# Side-chain changes in a minibinder directed at bacterial MsrB

The target was the bacterial peptide methionine sulfoxide reductase MsrB, an enzyme that repairs oxidized methionine in proteins.

Target sequence: MSNKSKEELKKELSPESYYVTQESGTERPFTGQYWDHVEDGIYTCICCGETLFKSETKFDAGCGWPSFYEAANNNKINELEDHSLSRVRTEIRCSKCDAHLGHVFTDGPQPTGLRYCVNSAALGFNKETSSS

The binder was a helical miniprotein of 65 residues, with the starting sequence: GGSPAENEALARELLRRYPEEVEKVVSFMRTKSEAEVERALEIFRDHMPDEDVRLYEVLIRRARQ

Structure prediction before any mutation:
């Protein structure tokens, strides 16, 4: 596998992005760059560049983290049980490089009923180029 | 719960301890409906211990008074 080493990631990532993706941290609400971000485009794994979410599925959950009701491709996201709080949650990780992304919940909007609640620090963004 | 004096003291301590984070949360929530605030607090419960949710609730409620 040609994924970047932790040493390479420490050099390339901000301390916050490293903490979130490699140490399973959660950014504080309203502190990331994508919770109120509305540009059209593609959200990628900040560690490996894999396409994870599309702007078309982003919605305003009103809570300070970027939220999506659907993954761009379901086989690019792994789900695991997370017992680190008083309730069991479903952690999501990038399936290619195992970066921690956030959690998925079943209290989301139609059409899926899902809320992928993702740390901005785990994401990069490729802006969609308009044709006009 | 708690007395008015206890709530005021707690709110001052939270503002002192988390000034930048408090300002962002307060600014965002100040203009939201009660329903929107309650929804955000429910989501916070998904991501942080109940103690921390209560701290955010005190901050939000004080700022909206």
């Amino acid at each position: 596998m040609s994924n970047k080493s932790k040493e390479e990631l420490k050099k390339e990532l901000s301390p916050e992005s490293y903490y979130v993706t490699q140490e399973s941290g959660t950014e504080r609400p309203f502190t990331g760059q994508y919770w109120d971000h509305v540009e059209d485009g593609i959200y990628t794994c900040i560690c490996c560049g894999e396409t994870l979410f599309k702007s078309e599925t982003k919605f305003d959950a009103g809570c300070g983290w970027p939220s999506f009701y659907e993954a761009a491709n379901n086989n690019k996201i792994n789900e695991l049980e997370d017992h680190s709080l008083s309730r069991v949650r479903t952690e999501i990780r990038c399936s290619k490089c195992d970066a921690h992304l956030g959690h998925v919940f079943t209290d989301g909007p139609q059409p899926t009923g899902l809320r992928y609640c993702v740390n901005s620090a785990a994401l990069g963004f490729n802006k969609e180029t308009s044709s006009s | 719960g708690g007395s008015p004096a206890e709530n005021e003291a707690l709110a001052r301590e939270l503002l002192r301890r988390y000034p930048e984070e408090v300002e962002k949360v307060v600014s965002f929530m100040r203009t939201k409906s009660e329903a929107e605030v309650e929804r955000a607090l429910e989501i916070f419960r998904d991501h942080m211990p109940d103690e921390d949710v209560r701290l955010y609730e005190v901050l939000i409620r004080r700022a909206r008074q």

The site on MsrB spanned loops and strands. It combined largely nonpolar side chains, including P29, F30, W35, C63, W65, F105 and C117, with the charged residues R28, R87, R89, D107 and R115. In the starting design, binder helix 2 lay against target R28 and F30, helix 3 covered the area around W65, and helix 4 reached R28 and P29.

All structures and binding effects described here, however plausible, were computed rather than measured. Each design was compared with the best so far, called the working design.

## 1. M29→L

By prediction, M29→L left the binder holding the target about as tightly. On binder helix 2, methionine had rested against target F30, whereas the shorter, branched leucine only grazed G62. Binder M48 and Y56 each lost a packing contact, while E21 gained one with target P29. The change was not kept.

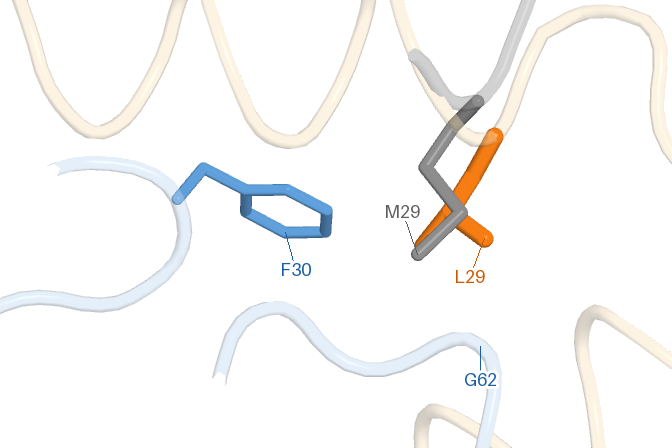
M29→L beside target F30 and G62, with the old side chain in gray, the new one in orange and target residues in blue. These views use one predicted model apiece and draw its polar contacts as dashes; the text goes by what most predictions agree on, which may be fewer bonds.

## 2. I43→M

In this binder, I43→M did not appreciably alter predicted binding. From helix 3, isoleucine had contacted target C63, W65 and R115; methionine exchanged W65 for A61. Elsewhere, binder E42 formed a salt bridge with target R87, and binder M29 left target F30. Either hydrophobic side chain seemed acceptable, and isoleucine stayed.

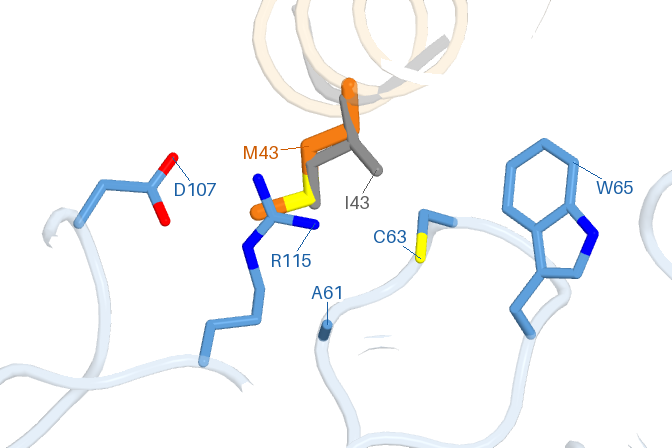
I43→M among target A61, C63, W65, D107 and R115.

## 3. Y56→W

The Y56→W substitution was roughly neutral for computed affinity. The tyrosine on binder helix 4 had hydrogen-bonded to target R28 and lain against R28 and P29, while the larger tryptophan made no lasting contact. This suggested that the tyrosine's interactions contributed little overall. The working design was unchanged.

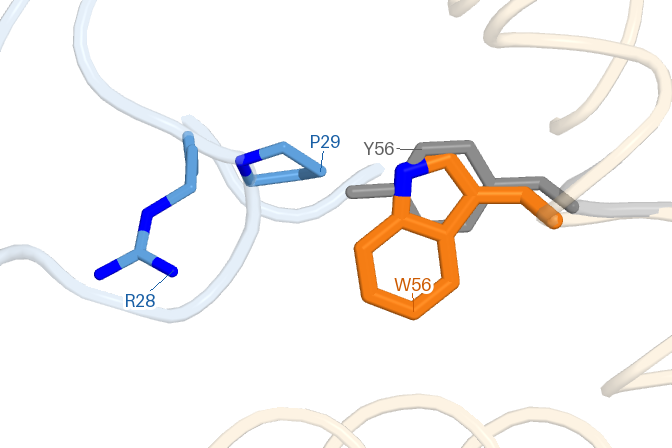
Y56→W with target R28 and P29.

## 4. H47→Q

With H47→Q, the binder was predicted to hold the target more tightly. Histidine on helix 3 had met target W65, F105 and C117, and glutamine retained only W65 and C117. The contacts alone did not explain the gain, although a flexible chain may have fitted this spot better than a rigid ring. The change was carried forward.

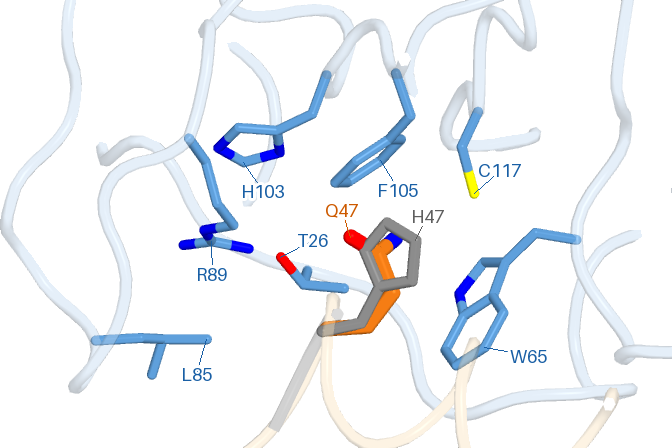
H47→Q amid target residues including W65, F105 and C117.

## 5. F28→Y

After F28→Y, affinity was expected to stay about level. The ring on binder helix 2 still sat against target F30, W35 and G62, and tyrosine added a hydrogen bond to D60. Such bonds often merely replace bonds to water, which may be why no benefit appeared. Phenylalanine was retained.

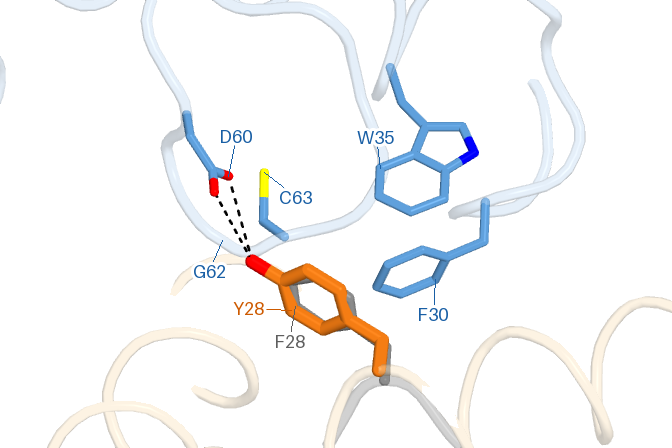
F28→Y near target F30, W35, D60 and G62.

## 6. E21→D and V25→A

Together, E21→D and V25→A left the modelled binder more tightly bound. Both shortened side chains on helix 2. Aspartate preserved the salt bridge to target R28 and the contact with T31, and also packed against R28; alanine, like valine, touched target F30. Smaller residues may have let the helix settle more comfortably on this loop, but neither change was tested alone. Both entered the working design.

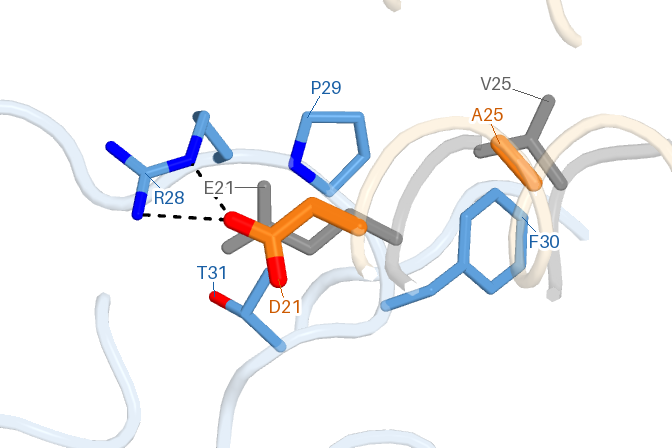
E21→D and V25→A facing target R28, P29, F30 and T31.

## 7. M29→L and R45→Y

In this binder, pairing M29→L with R45→Y boosted predicted binding. Leucine settled against target F30, which methionine had by then only brushed. On helix 3, arginine had skimmed target L85 and R87, whereas tyrosine made a backbone hydrogen bond to R87. Binder K24 also gained contact with target F30, and binder D50 a salt bridge to target R87, while binder M48 lost target W65.

Removing a positive charge beside R87 plausibly helped. However, M29→L had been neutral only in an earlier background, so the credit could not be divided. Both changes were kept.

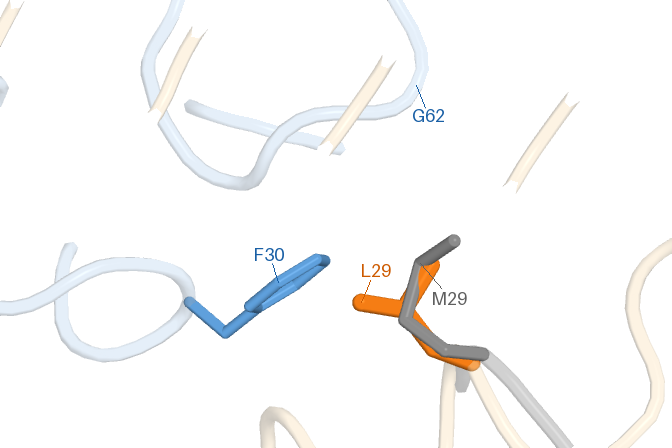
M29→L with target F30 and G62.

## 8. L55→A

The L55→A substitution enhanced computed affinity. Neither side chain at this helix 4 position made sustained contact with MsrB, but binder M48 regained its packing against target W65. The effect was presumably indirect, perhaps because removing bulk allowed neighbouring parts of the binder to shift. Alanine was carried forward.

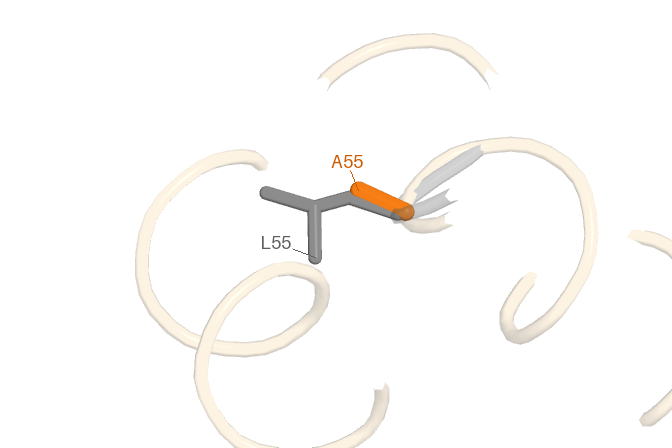
L55→A, with no target residue near enough to be drawn.

## 9. Y56→R

With Y56→R, the binder was predicted to hold the target more loosely. Both residues lay against target P29, so no lost contact accounted for the decline. Arginine may have brought a positive charge too near target R28, an interpretation consistent with the earlier tolerance of uncharged tryptophan. Tyrosine remained.

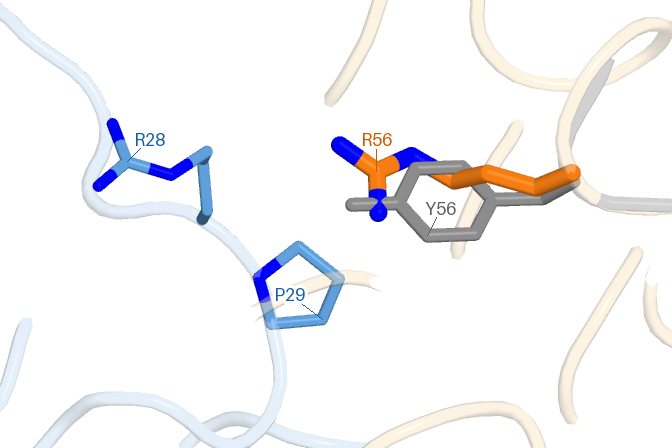
Y56→R beside target R28 and P29.

## 10. R39→Q

Following R39→Q, affinity was expected to remain much the same. Arginine on binder helix 3 had formed a salt bridge with target D107 and a hydrogen bond to its backbone, but had also stood near the like-charged R115. Glutamine only brushed target A61. The lost attraction and the relieved repulsion may have cancelled, and the change was not adopted.

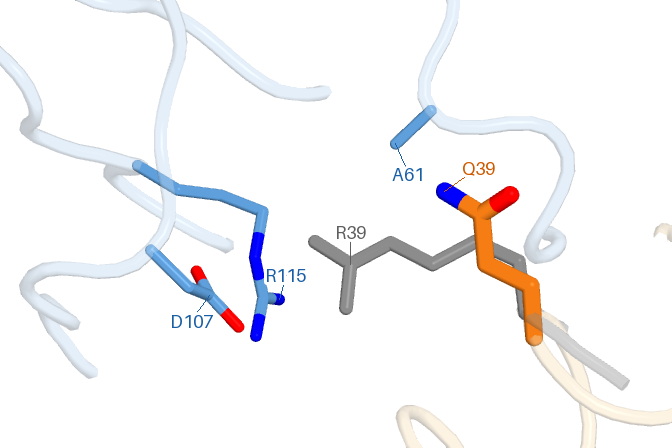
R39→Q with target A61, D107 and R115.

## 11. D46→V

According to the prediction, D46→V left the binder less tightly bound. Valine on helix 3 preserved the backbone hydrogen bond to target R89 and the packing against F105, but lost the salt bridge to R115. That bridge apparently mattered more than either removing a like charge near target D107 or a new contact between binder Q47 and target F105. Aspartate was retained.

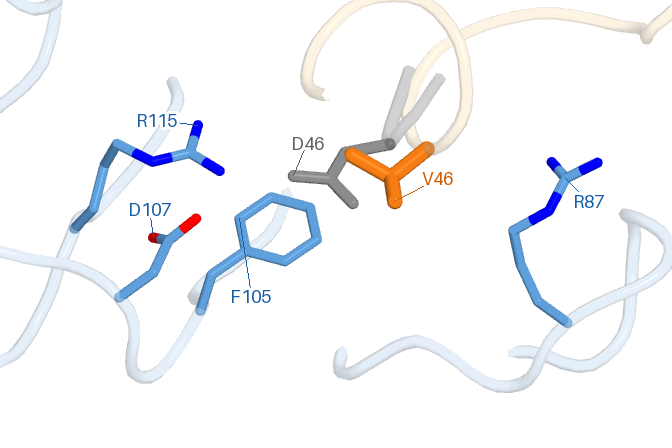
D46→V among target R87, F105, D107 and R115.

## 12. P49→S

In this binder, P49→S made little difference to modelled binding. Proline, in the loop after helix 3, had leaned on target L85, which the small, polar serine scarcely reached. This nonpolar contact therefore seemed to be a minor part of the interface. The working design kept proline.

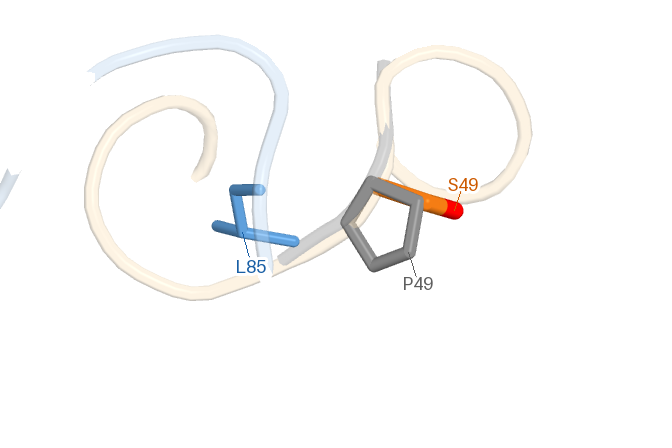
P49→S next to target L85.

## 13. A25→Q

The A25→Q substitution sharply reduced predicted affinity. Glutamine maintained the contact with target F30 and added both packing against P29 and a hydrogen bond to its backbone, yet binder D21 ceased to pack against target R28. The longer side chain probably crowded a close approach between helix 2 and the target loop, at a cost its new contacts could not repay. Alanine stayed.

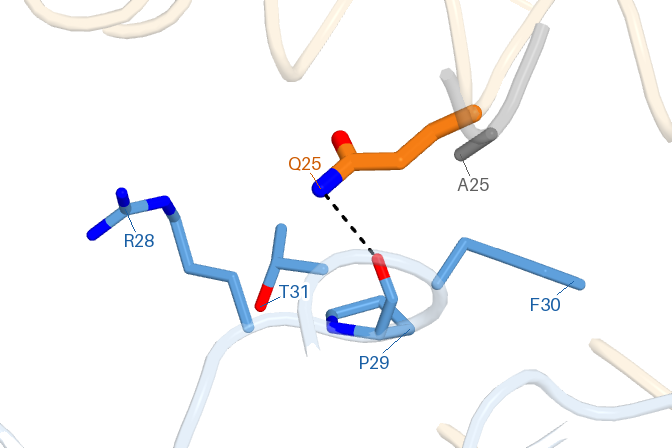
A25→Q facing target R28, P29, F30 and T31.

## 14. Y18→F and F28→L

With Y18→F and F28→L, the binder was predicted to hold about as well as the working design. Either ring at binder loop position 18 rested on target R28. Leucine at 28 kept target F30 and W35 but lost G62, and binder K24 traded packing against F30 for a hydrogen bond to its backbone. The main nonpolar contacts survived, although opposing effects of the two changes could not be excluded. Neither was kept.

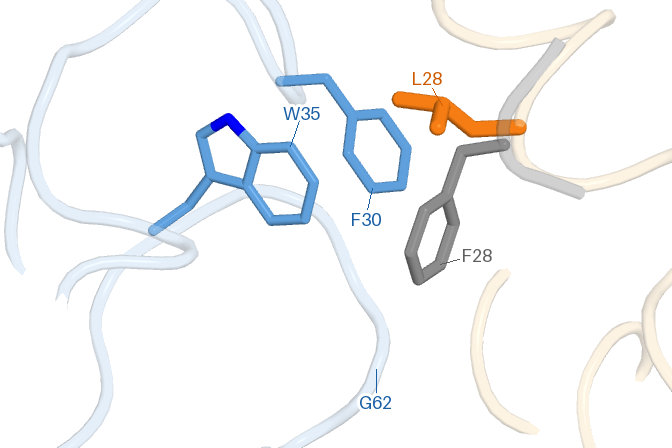
F28→L near target F30, W35 and G62.

## 15. D21→K

After D21→K, affinity was expected to fall steeply. Lysine on binder helix 2 still touched target T31 but lost both the salt bridge and the packing with R28. Reversing the charge probably turned an attraction into a repulsion, which would also fit the pairing of both glutamate and aspartate with this arginine. The change was discarded.

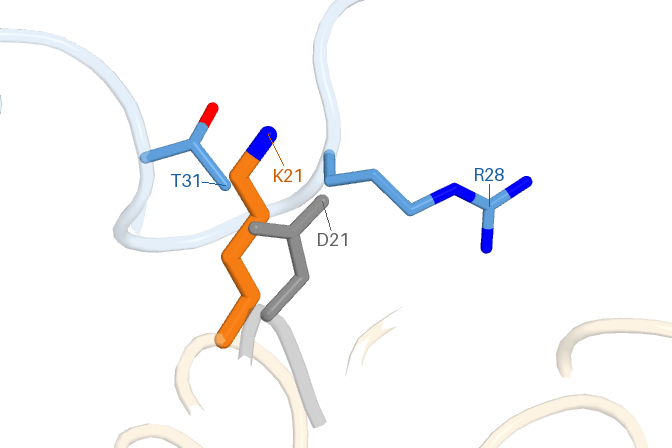
D21→K beside target R28 and T31.

## 16. Q47→M

In the prediction, Q47→M left the binder gripping the target more tightly. Methionine kept glutamine's contacts with target W65 and C117 and added T26 and F105, while binder M48 gained a backbone hydrogen bond to target R87. Flexible like glutamine but nonpolar, it appeared to suit these aromatic surroundings better than either glutamine or histidine. It joined the working design.

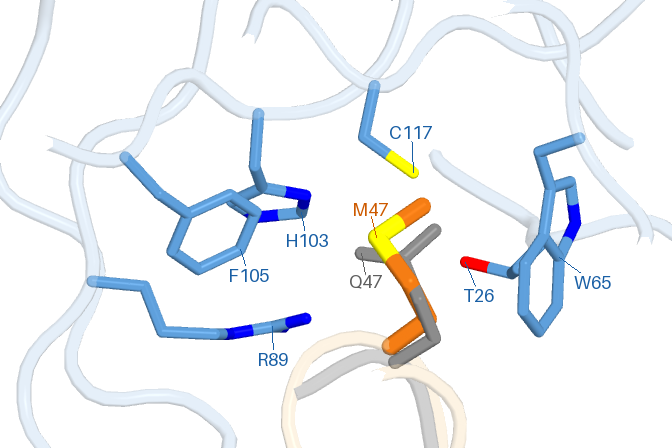
Q47→M amid target residues including T26, W65, F105 and C117.

## 17. Y45→I

In this binder, Y45→I left computed binding essentially unaltered. Tyrosine had packed against target R87 and made a backbone hydrogen bond to it, whereas isoleucine only grazed L85 and R87. Binder M48 and D50 also lost their links to R87, but binder D46 gained a salt bridge to it, which may have compensated. Tyrosine was retained.

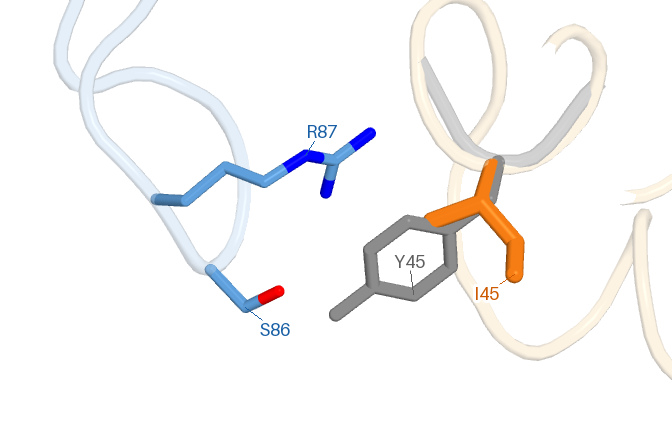
Y45→I with target S86 and R87.

## The resulting binder and the preferences of the site

The best overall was design 16, which differed from the start by E21→D, V25→A, M29→L, R45→Y, H47→M (by way of glutamine) and L55→A. It was predicted to bind far better than the starting design, and its interface was modelled with confidence.

Final sequence: GGSPAENEALARELLRRYPEDVEKAVSFLRTKSEAEVERALEIFYDMMPDEDVRAYEVLIRRARQ

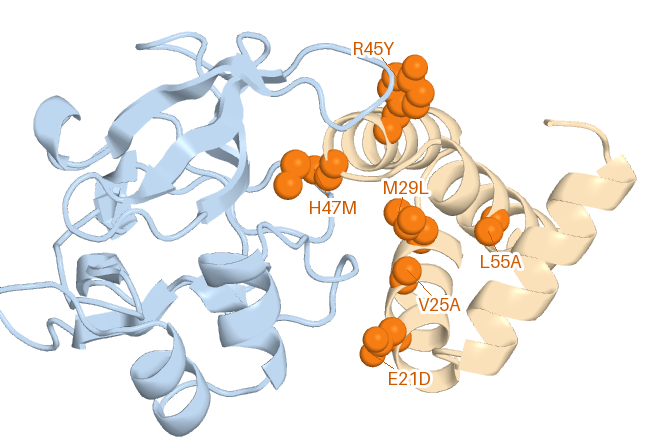
The final complex, with the target in pale blue, the binder in pale orange and the side chains that differ from the start as orange spheres.

On binder helix 2, the predictions favored an acidic residue at 21 to pair with target R28, a small one at 25 against target F30, and hydrophobic side chains at 28 and 29 to cover F30 and W35. On helix 3, they favored methionine at 47 against target W65, F105 and C117, and aspartate at 46 opposite target R115. Binder I43, F44 and M48 supplied the surrounding nonpolar packing, although the last two were never varied. An uncharged residue at 45 was compatible with target R87, and alanine was preferred to leucine at 55, away from direct contact.

Binder positions 39, 43 and 49 tolerated the alternatives tried. The predictions argued against a positive charge at 56, against losing the acid at 46, and most strongly against a positive charge at 21 or a long side chain at 25. Matching size and charge to the site appeared to count for more than simply adding contacts.